Q: Which surface of the target, zebrafish guanosine-3',5'-bis(diphosphate) 3'-pyrophosphohydrolase MESH1, does this nanobody cover?

Target: MNCSSTAVLLETVNFAAEKHRNQRHKDPEGTPYINHPIGVARILSHEGEITDVEVIQAALLHDTVEDTDTTFEELESVFGATVARIVQGVTDDKSLPKAERERQQVEHAPHCSHQAKLVKLADKLYNLRDLNRCTPEGWSAQRVQEYFEWASQVVKGLRGTNAAIEEKLQQLFLERGVKL

Starting nanobody: QVQLVESGGGLVQPGGSLRLSCAASGFTFEDSDIDDVGWFRQAPGQGLEAVAAISLSSGSTYYADSVKGRFTISRDNSKNTLYLQMNSLRAEDTAVYYCAAIDFDRDHPFDPKYYWGQGTLVTVSS

Predicted structure:
């Protein structure tokens, strides 16, 4: 039982690590991108107390279709329909203009599945913490503030999903003077 | 398809002034997914340094501390051109100056896409 879940998660991490192997954050250190999906999965398991293996797998995989040559069909074939569906629910439609994608994240947040909402919450928490740690090169303080304000509108639609993660997000918004 | 072509570099004496231009094509400053345009520089034997940037949506500006009060970034939307006015030039301003366009994704704030020009050399010496 425990060994089976361990093997499944290790295979998922291995797949994501291989897909992201040449991807780096554009921070001063050039941090390997795989740290992001691992960090999002860790937030779910350790701070959200999530034990649903398929949610953890989806968090590990959530940028593979968006950022690599991975397809939803490949994810379904390898990891099953549930994992693929969660990843699909958290992947933007890149055929749309950026402003429309950002607006749709806000509008669609309250309507996505509970499992997708969990991944979205953890992803926002990871990103906001990362912005507090390091400002992207060339960003102004105003740009960082605008990101927090937009993220708060998305998170508002995700309320009622995981109290522990939501409390941590609320603290970050409060520190920036952003009302959730 | 995004292209950036710098011009206006050259040799100038300390205390002098120079104006760099960057002609953009493949996108417009008024209607694009590009978030910022700006200037970076690389001095001999050193890494790339952000010099100045301007947000296409808000108009807010960024300047490195080393150039504040001496350099001014501006744009002309009708010509789709970015400018850097460099005044009170110093020897340490000697570098290759690159125009850049920056497209960031709010889901991936540390994975923006950069589009770079070829660079223009500025030499500040007697």
């Amino acid at each position: 039982m425990n060994c089976s879940s361990t093997a499944v998660l290790l295979e998922t991490v291995n797949f994501a690590a291989e897909k992201h192997r040449n991807q780096r954050h554009k921070d001063p250190e050039g941090t390997p991108y795989i740290n992001h999906p691992i960090g999002v999965a860790r937030i779910l398991s350790h701070e959200g107390e999530i034990t649903d293996v398929e949610v953890i797998q989806a968090a590990l995989l959530h940028d593979t279709v968006e950022d690599t040559d991975t397809t939803f069909e490949e994810l379904e074939s390898v990891f099953g329909a549930t994992v693929a569906r969660i990843v699909q629910g958290v992947t933007d439609d890149k055929s749309l203009p950026k402003a429309e994608r950002e607006r749709q994240q806000v509008e669609h947040a309250p309507h996505c599945s509970h499992q997708a909402k969990l991944v979205k919450l953890a992803d926002k928490l990871y990103n906001l913490r990362d912005l507090n740690r390091c400002t992207p090169e060339g960003w102004s303080a105003q740009r960082v503030q605008e990101y927090f304000e937009w993220a708060s509108q998305v998170v508002k639609g995700l309320r009622g999903t995981n109290a522990a993660i939501e409390e941590k997000l609320q603290q970050l918004f409060l520190e920036r003077g952003v009302k959730l | 398809q995004v292209q950036l072509v710098e011009s206006g570099g050259g040799l100038v004496q300390p205390g002098g002034s120079l104006r760099l231009s960057c002609a953009a094509s493949g996108f417009t400053f008024e209607d694009s997914d590009i978030d910022d345009v700006g200037w970076f520089r690389q001095a001999p034997g050193q890494g790339l340094e952000a010099v100045a940037a301007i947000s296409l949506s808000s108009g807010s500006t960024y300047y490195a501390d080393s150039v504040k009060g001496r350099f001014t970034i501006s744009r002309d939307n009708s010509k789709n051109t970015l400018y850097l006015q460099m005044n009170s030039l110093r020897a340490e301003d000697t570098a290759v100056y690159y125009c850049a366009a920056i497209d960031f994704d709010r889901d991936h704030p540390f994975d923006p896409k950069y589009y770079w020009g070829q660079g223009t050399l500025v030499t500040v010496s007697s």

A: It covers a patch of helices and loops with acidic, basic and nonpolar side chains, mainly through CDR3. All structures and outcomes here are computed predictions, with no binding measurements behind them. Numbering runs sequentially along each chain, without an antibody scheme.

Q: What does Ser58Tyr + His108Arg do in the binder?

A: Predicted binding is about unchanged, so the starting design stays. His108 hydrogen-bonds to target Tyr33, Asp63 and Asp67, while Ser58 only grazes the surface. The variant cannot be placed reliably, leaving its contacts unknown.

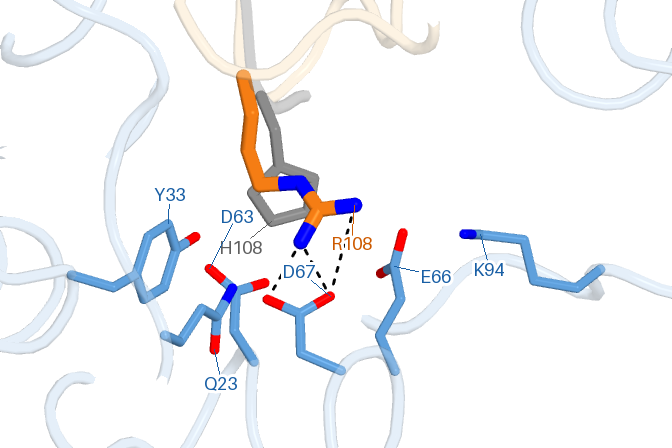
His108Arg is shown with the old side chain gray, the new one orange, and target residues including Tyr33, Asp63 and Asp67 blue. These views use one predicted model apiece and draw its polar contacts as dashes; the text counts only contacts that most of the models share.

Q: And Phe104Glu + Asp107Glu?

A: Predicted affinity is lower. Phe104 rests against target Trp139 and Arg143, and Asp107 sits among target acids. Lost aromatic packing or crowded negative charges could be responsible, but the new arrangement is uncertain.

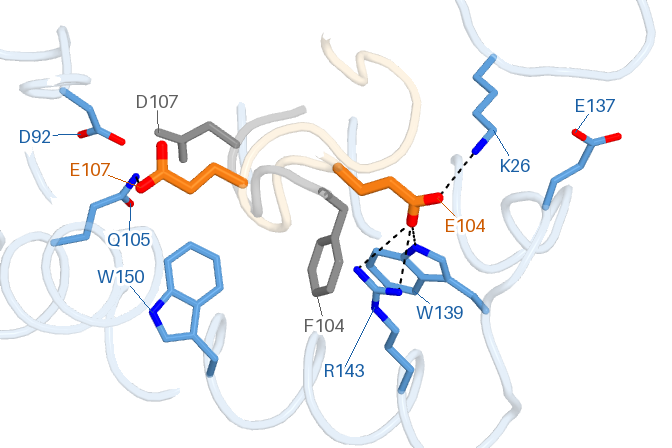
Phe104Glu + Asp107Glu is shown with target Asp92, Trp139 and Arg143.

Q: What about Asp36Gln + Pro109Lys?

A: Predicted binding stays level. Asp36 forms a salt bridge with target Arg143, and Pro109 nestles against target Leu131, Trp139 and Tyr147. Without a dependable structure, the tolerance for replacing both is unexplained.

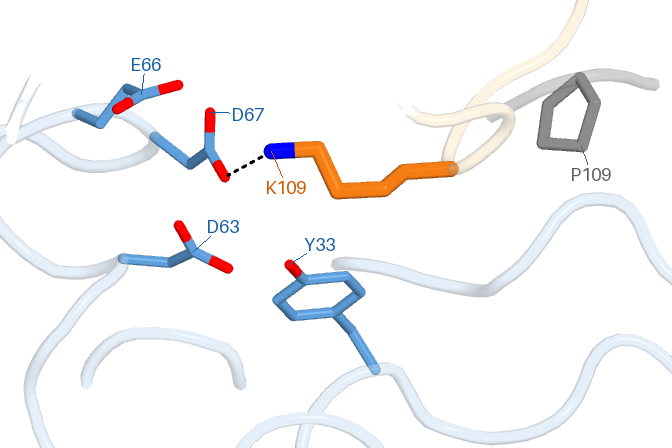
Pro109Lys is shown near target Tyr33 and Asp63, with the old binder overlaid on the new pose.

Q: How does Val37Leu fare?

A: It is predicted to diminish binding. Val37 has no lasting target contact and the variant's placement is unclear, so contacts offer no explanation.

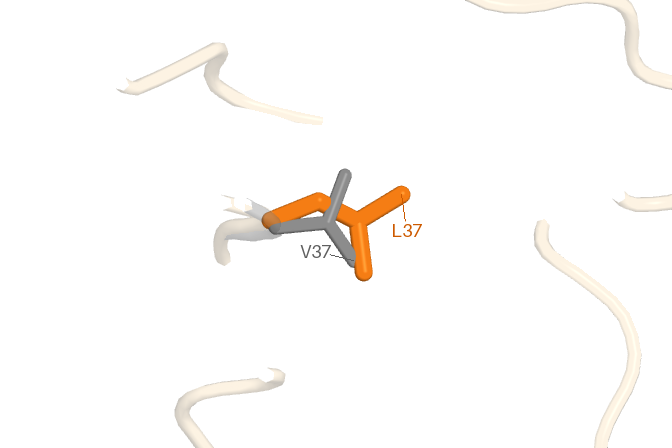
Val37Leu is shown with the old binder overlaid on the new pose and no target residue nearby.

Q: What does Phe104Tyr do?

A: Predicted affinity is similar, and the replacement is not kept. The ring still meets target Trp139 and Arg143 and adds a hydrogen bond to the target Glu137 backbone. Losses elsewhere, including binder His108's bond to target Asp67, may offset that.

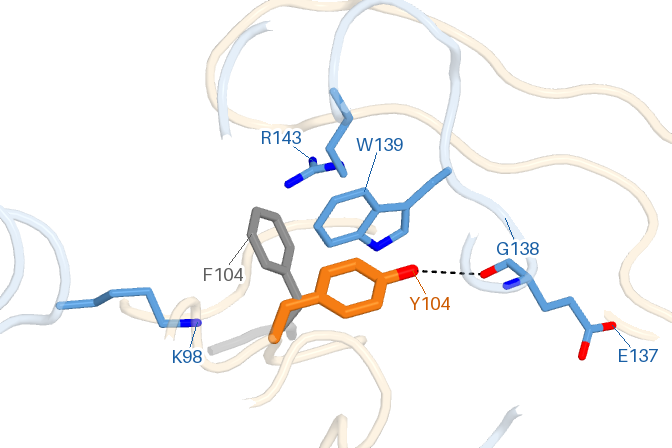
Phe104Tyr is shown with target Glu137, Trp139 and Arg143.

Q: And Phe104Tyr + Asp107Ser?

A: Predicted binding is again about unchanged. Serine removes a charge near target Glu66, Asp92 and Asp123, but also forfeits a salt bridge to target Lys124. These effects might cancel, though the geometry is unresolved.

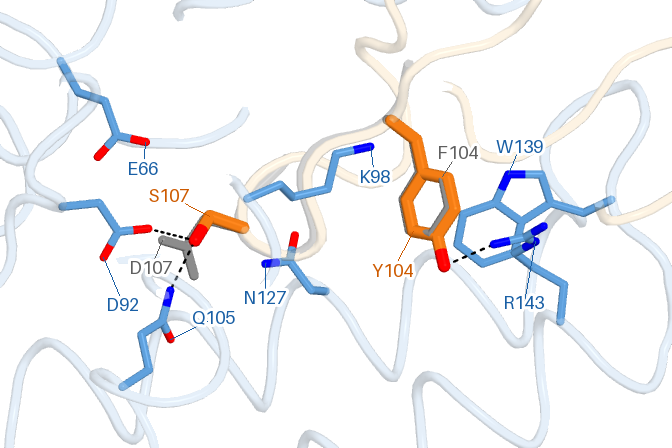
Phe104Tyr + Asp107Ser is shown with target Glu66, Asp92 and Trp139.

Q: What happens with Asp105Tyr?

A: Predicted binding is reduced. Although near target acids, Asp105 forms a salt bridge with target Lys94. Losing that may matter, but tyrosine's position cannot be trusted.

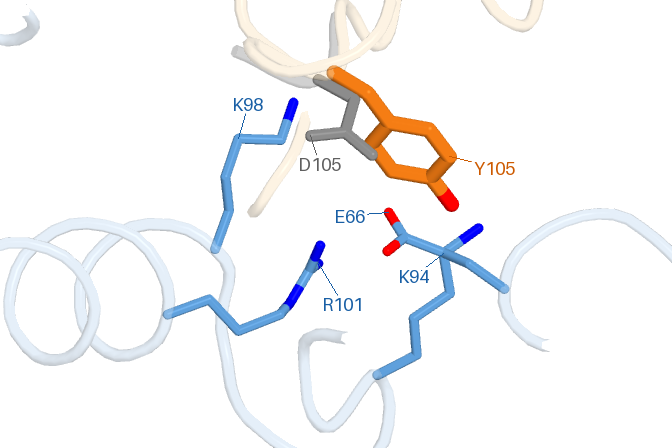
Asp105Tyr is shown with target Glu66, Lys94 and Arg101.

Q: How about Phe110Met + Lys113Glu?

A: Predicted affinity is much higher, making this the best design so far. Met110 retains packing against target Asp130, Leu131, Cys134 and Pro136 but leaves target His25 and the Lys26 backbone, where binder Asp111 now hydrogen-bonds. Lys113 had no steady partner, whereas Glu113 takes over Asp111's salt bridge to target Lys26. This step alone cannot divide the credit.

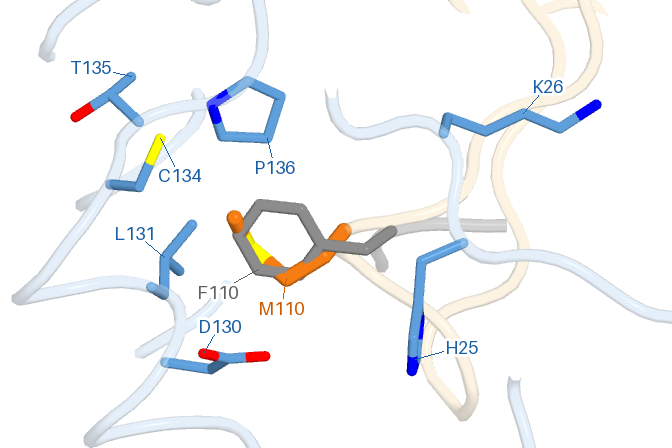
Phe110Met is shown with target His25, Lys26, Leu131 and Pro136.

Q: On that design, what does Asp36Glu + His108Arg do?

A: Predicted binding is slightly reduced. Arg108 gains salt bridges to target Asp63, Glu66 and Asp67 but approaches target Lys94. Glu36 keeps the bridge to target Arg143 but nears target Glu146. These like charges may outweigh the gains.

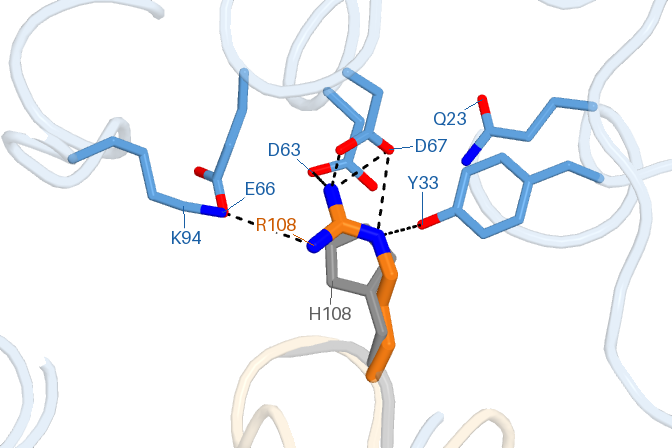
His108Arg is shown with target Asp63, Glu66, Asp67 and Lys94.

Q: And Asp36Glu + His108Phe?

A: Predicted affinity is far lower. Phe108 packs but lacks histidine's hydrogen bonds to target Tyr33 and Asp67, and Glu36 only brushes target Arg143. The previous step also contains Glu36, which suggests that position 108 prefers a polar side chain.

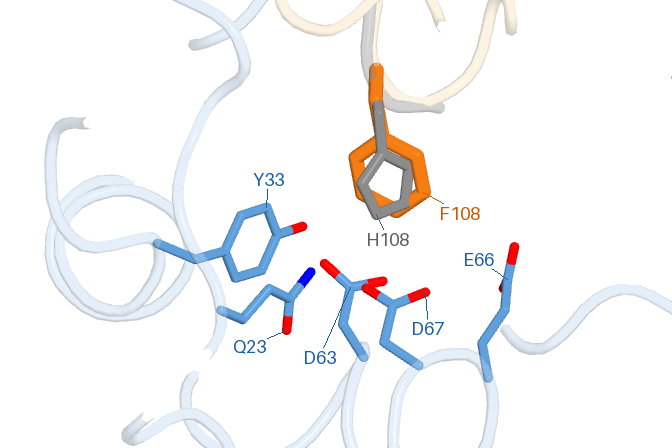
His108Phe is shown with target Tyr33, Asp63 and Asp67.

Q: What comes of Asp33Trp?

A: Predicted binding hardly moves, so Asp33 stays. Its backbone hydrogen bond to target Lys98 survives the replacement while its other contacts there disappear, suggesting that the side chain contributes little.

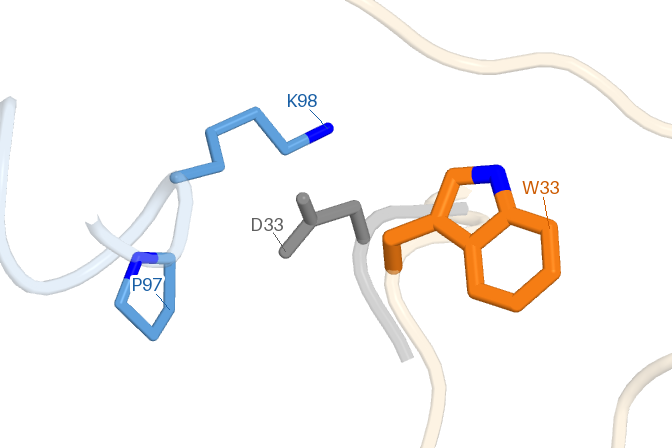
Asp33Trp is shown with target Pro97 and Lys98.

Q: What about Asp111Tyr?

A: This is predicted to diminish binding. Tyrosine lies against target His25 and Tyr33 but gives up the hydrogen bonds to target His25 and the Lys26 backbone. Ring packing seems a poor substitute for them.

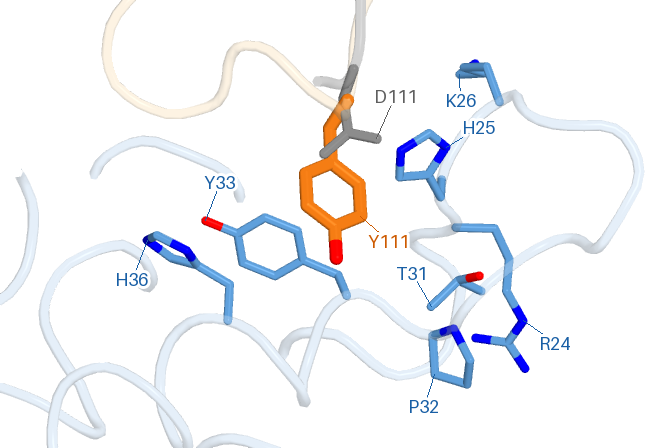
Asp111Tyr is shown with target His25, Lys26 and Tyr33.

Q: And Met110Tyr?

A: Predicted binding is sharply reduced. Flexible methionine may fit beside target Leu131, Cys134 and Pro136 more easily than a rigid ring, though no reliable structure of the variant confirms this.

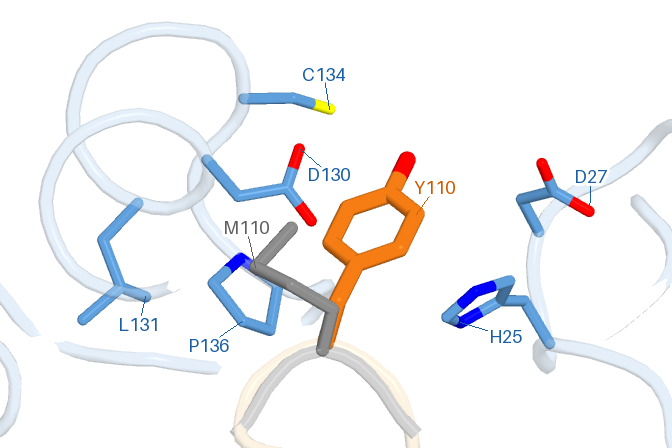
Met110Tyr is shown with target Leu131, Cys134 and Pro136.

Q: How does Tyr114Leu fare?

A: It is predicted to boost binding and joins the best design so far. Tyrosine scarcely reaches target Glu137, whereas leucine settles against it, perhaps because the smaller side chain fits more closely. Binder Ala50 loses its contacts with that glutamate, while binder Ser60 gains a hydrogen bond to target Glu146.

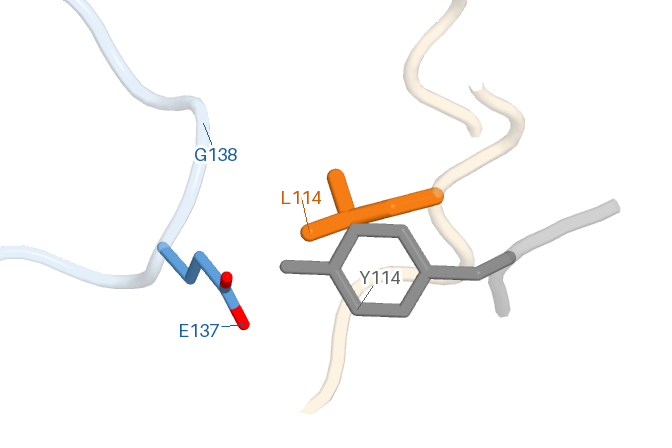
Tyr114Leu is shown with target Glu137 and Gly138.

Q: What does the reversal Met110Phe do?

A: Predicted affinity is probably lower, so methionine stays. Phenylalanine regains target His25 and the Lys26 backbone, while binder Asp111 loses its hydrogen bonds to both. The two binder residues appear to compete for these partners.

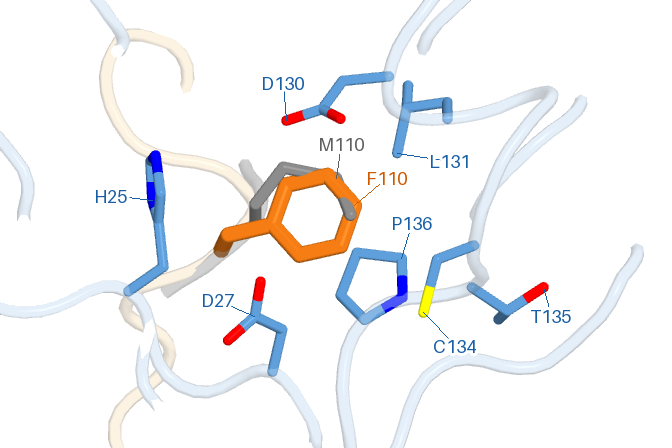
Met110Phe is shown with target His25, Leu131 and Pro136.

Q: And Pro109Ser?

A: Predicted binding is greatly reduced. Proline touches target Asn127, Trp139 and Tyr147, and serine keeps only Tyr147. Lost packing and loop rigidity may contribute, but the neutral earlier pair containing Pro109Lys cautions against calling proline indispensable.

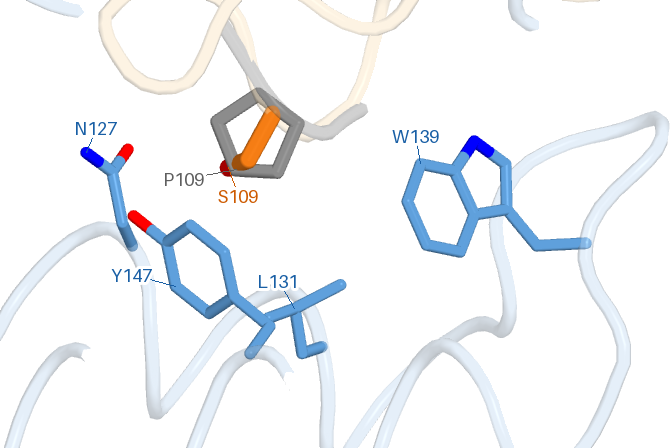
Pro109Ser is shown with target Asn127, Trp139 and Tyr147.

Q: What happens with Asp107Asn?

A: Predicted binding is slightly improved, and the replacement is carried forward. The amide keeps a hydrogen bond to target Gln105 and turns likely repulsion from target Glu66 and Asp92 into hydrogen bonds. Serine gives no gain in its earlier pairing, so these bonds may matter beyond removing the charge.

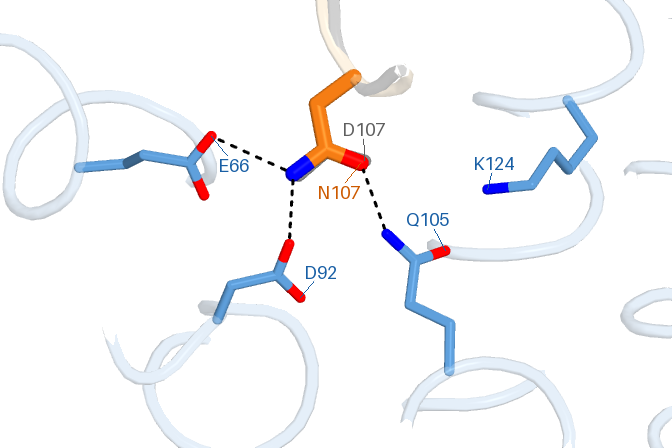
Asp107Asn is shown with target Glu66, Asp92 and Gln105.

Q: How about Ser58Lys + Asp103Trp?

A: Predicted affinity is higher, and both are kept. Trp103 trades aspartate's salt bridge with target Lys98 for packing against it. Lys58 loses serine's hydrogen bond to target Glu146 and only skims that residue. A broad ring along lysine's carbon chain could help, as could loose attraction to the glutamate, but neither replacement is isolated.

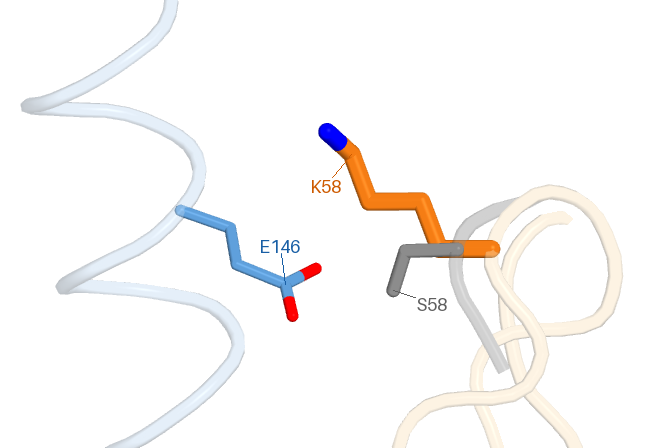
Ser58Lys is shown with target Glu146.

Q: What does Met110Phe do in this background?

A: It is predicted to diminish binding, so Met110 remains. The ring again reaches target His25, and binder Asp111 again loses its hydrogen bonds there and to target Lys26, supporting the idea of competition.

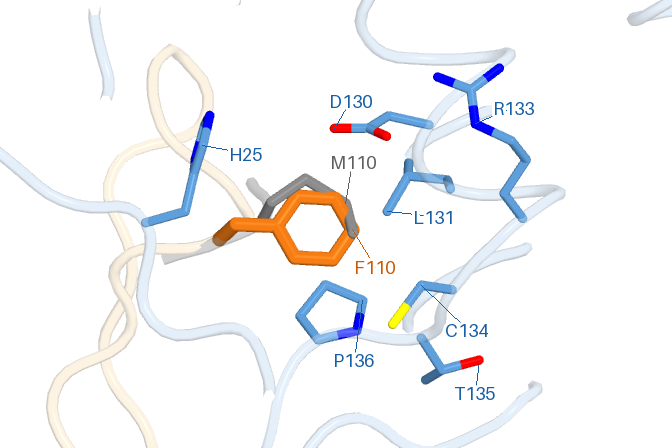
Met110Phe is shown with target His25, Cys134 and Pro136.

Q: Which design is best overall?

A: It carries Ser58Lys + Asp103Trp + Asp107Asn + Phe110Met + Lys113Glu + Tyr114Leu, with a confidently modelled interface and far higher predicted affinity than the start.

Its sequence: QVQLVESGGGLVQPGGSLRLSCAASGFTFEDSDIDDVGWFRQAPGQGLEAVAAISLSKGSTYYADSVKGRFTISRDNSKNTLYLQMNSLRAEDTAVYYCAAIWFDRNHPMDPELYWGQGTLVTVSS

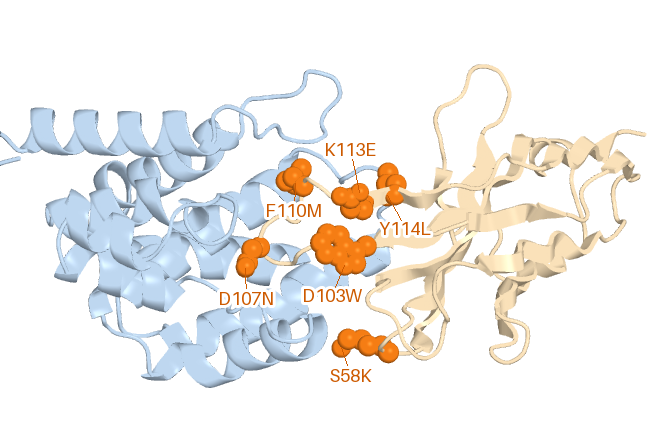
The whole complex is shown with the target pale blue, the binder pale orange and the changed side chains as orange spheres.

Q: What does this target want from a binder?

A: The predictions favor a CDR3 that combines close packing with well-placed polar groups. For packing, that means an aromatic ring at binder 104 against target Trp139 and Arg143, proline over serine at 109, methionine at 110 and leucine at 114. Facing the target's acidic cluster, they favor hydrogen-bond donors, Asn107 and His108, while Asp111 suits target His25 and Lys26.

Binder Lys58, Trp103 and Glu113 are supported only as members of pairs. Binder Arg106 bridges to target Glu102 and lies against target Tyr147 and Trp150, but is never varied.

The predictions argue against aromatic rings at binder 110, tyrosine at 105 or 111, leucine at 37, paired glutamates at 104 and 107, and probably phenylalanine at 108. Extra salt bridges do not by themselves ensure higher predicted affinity.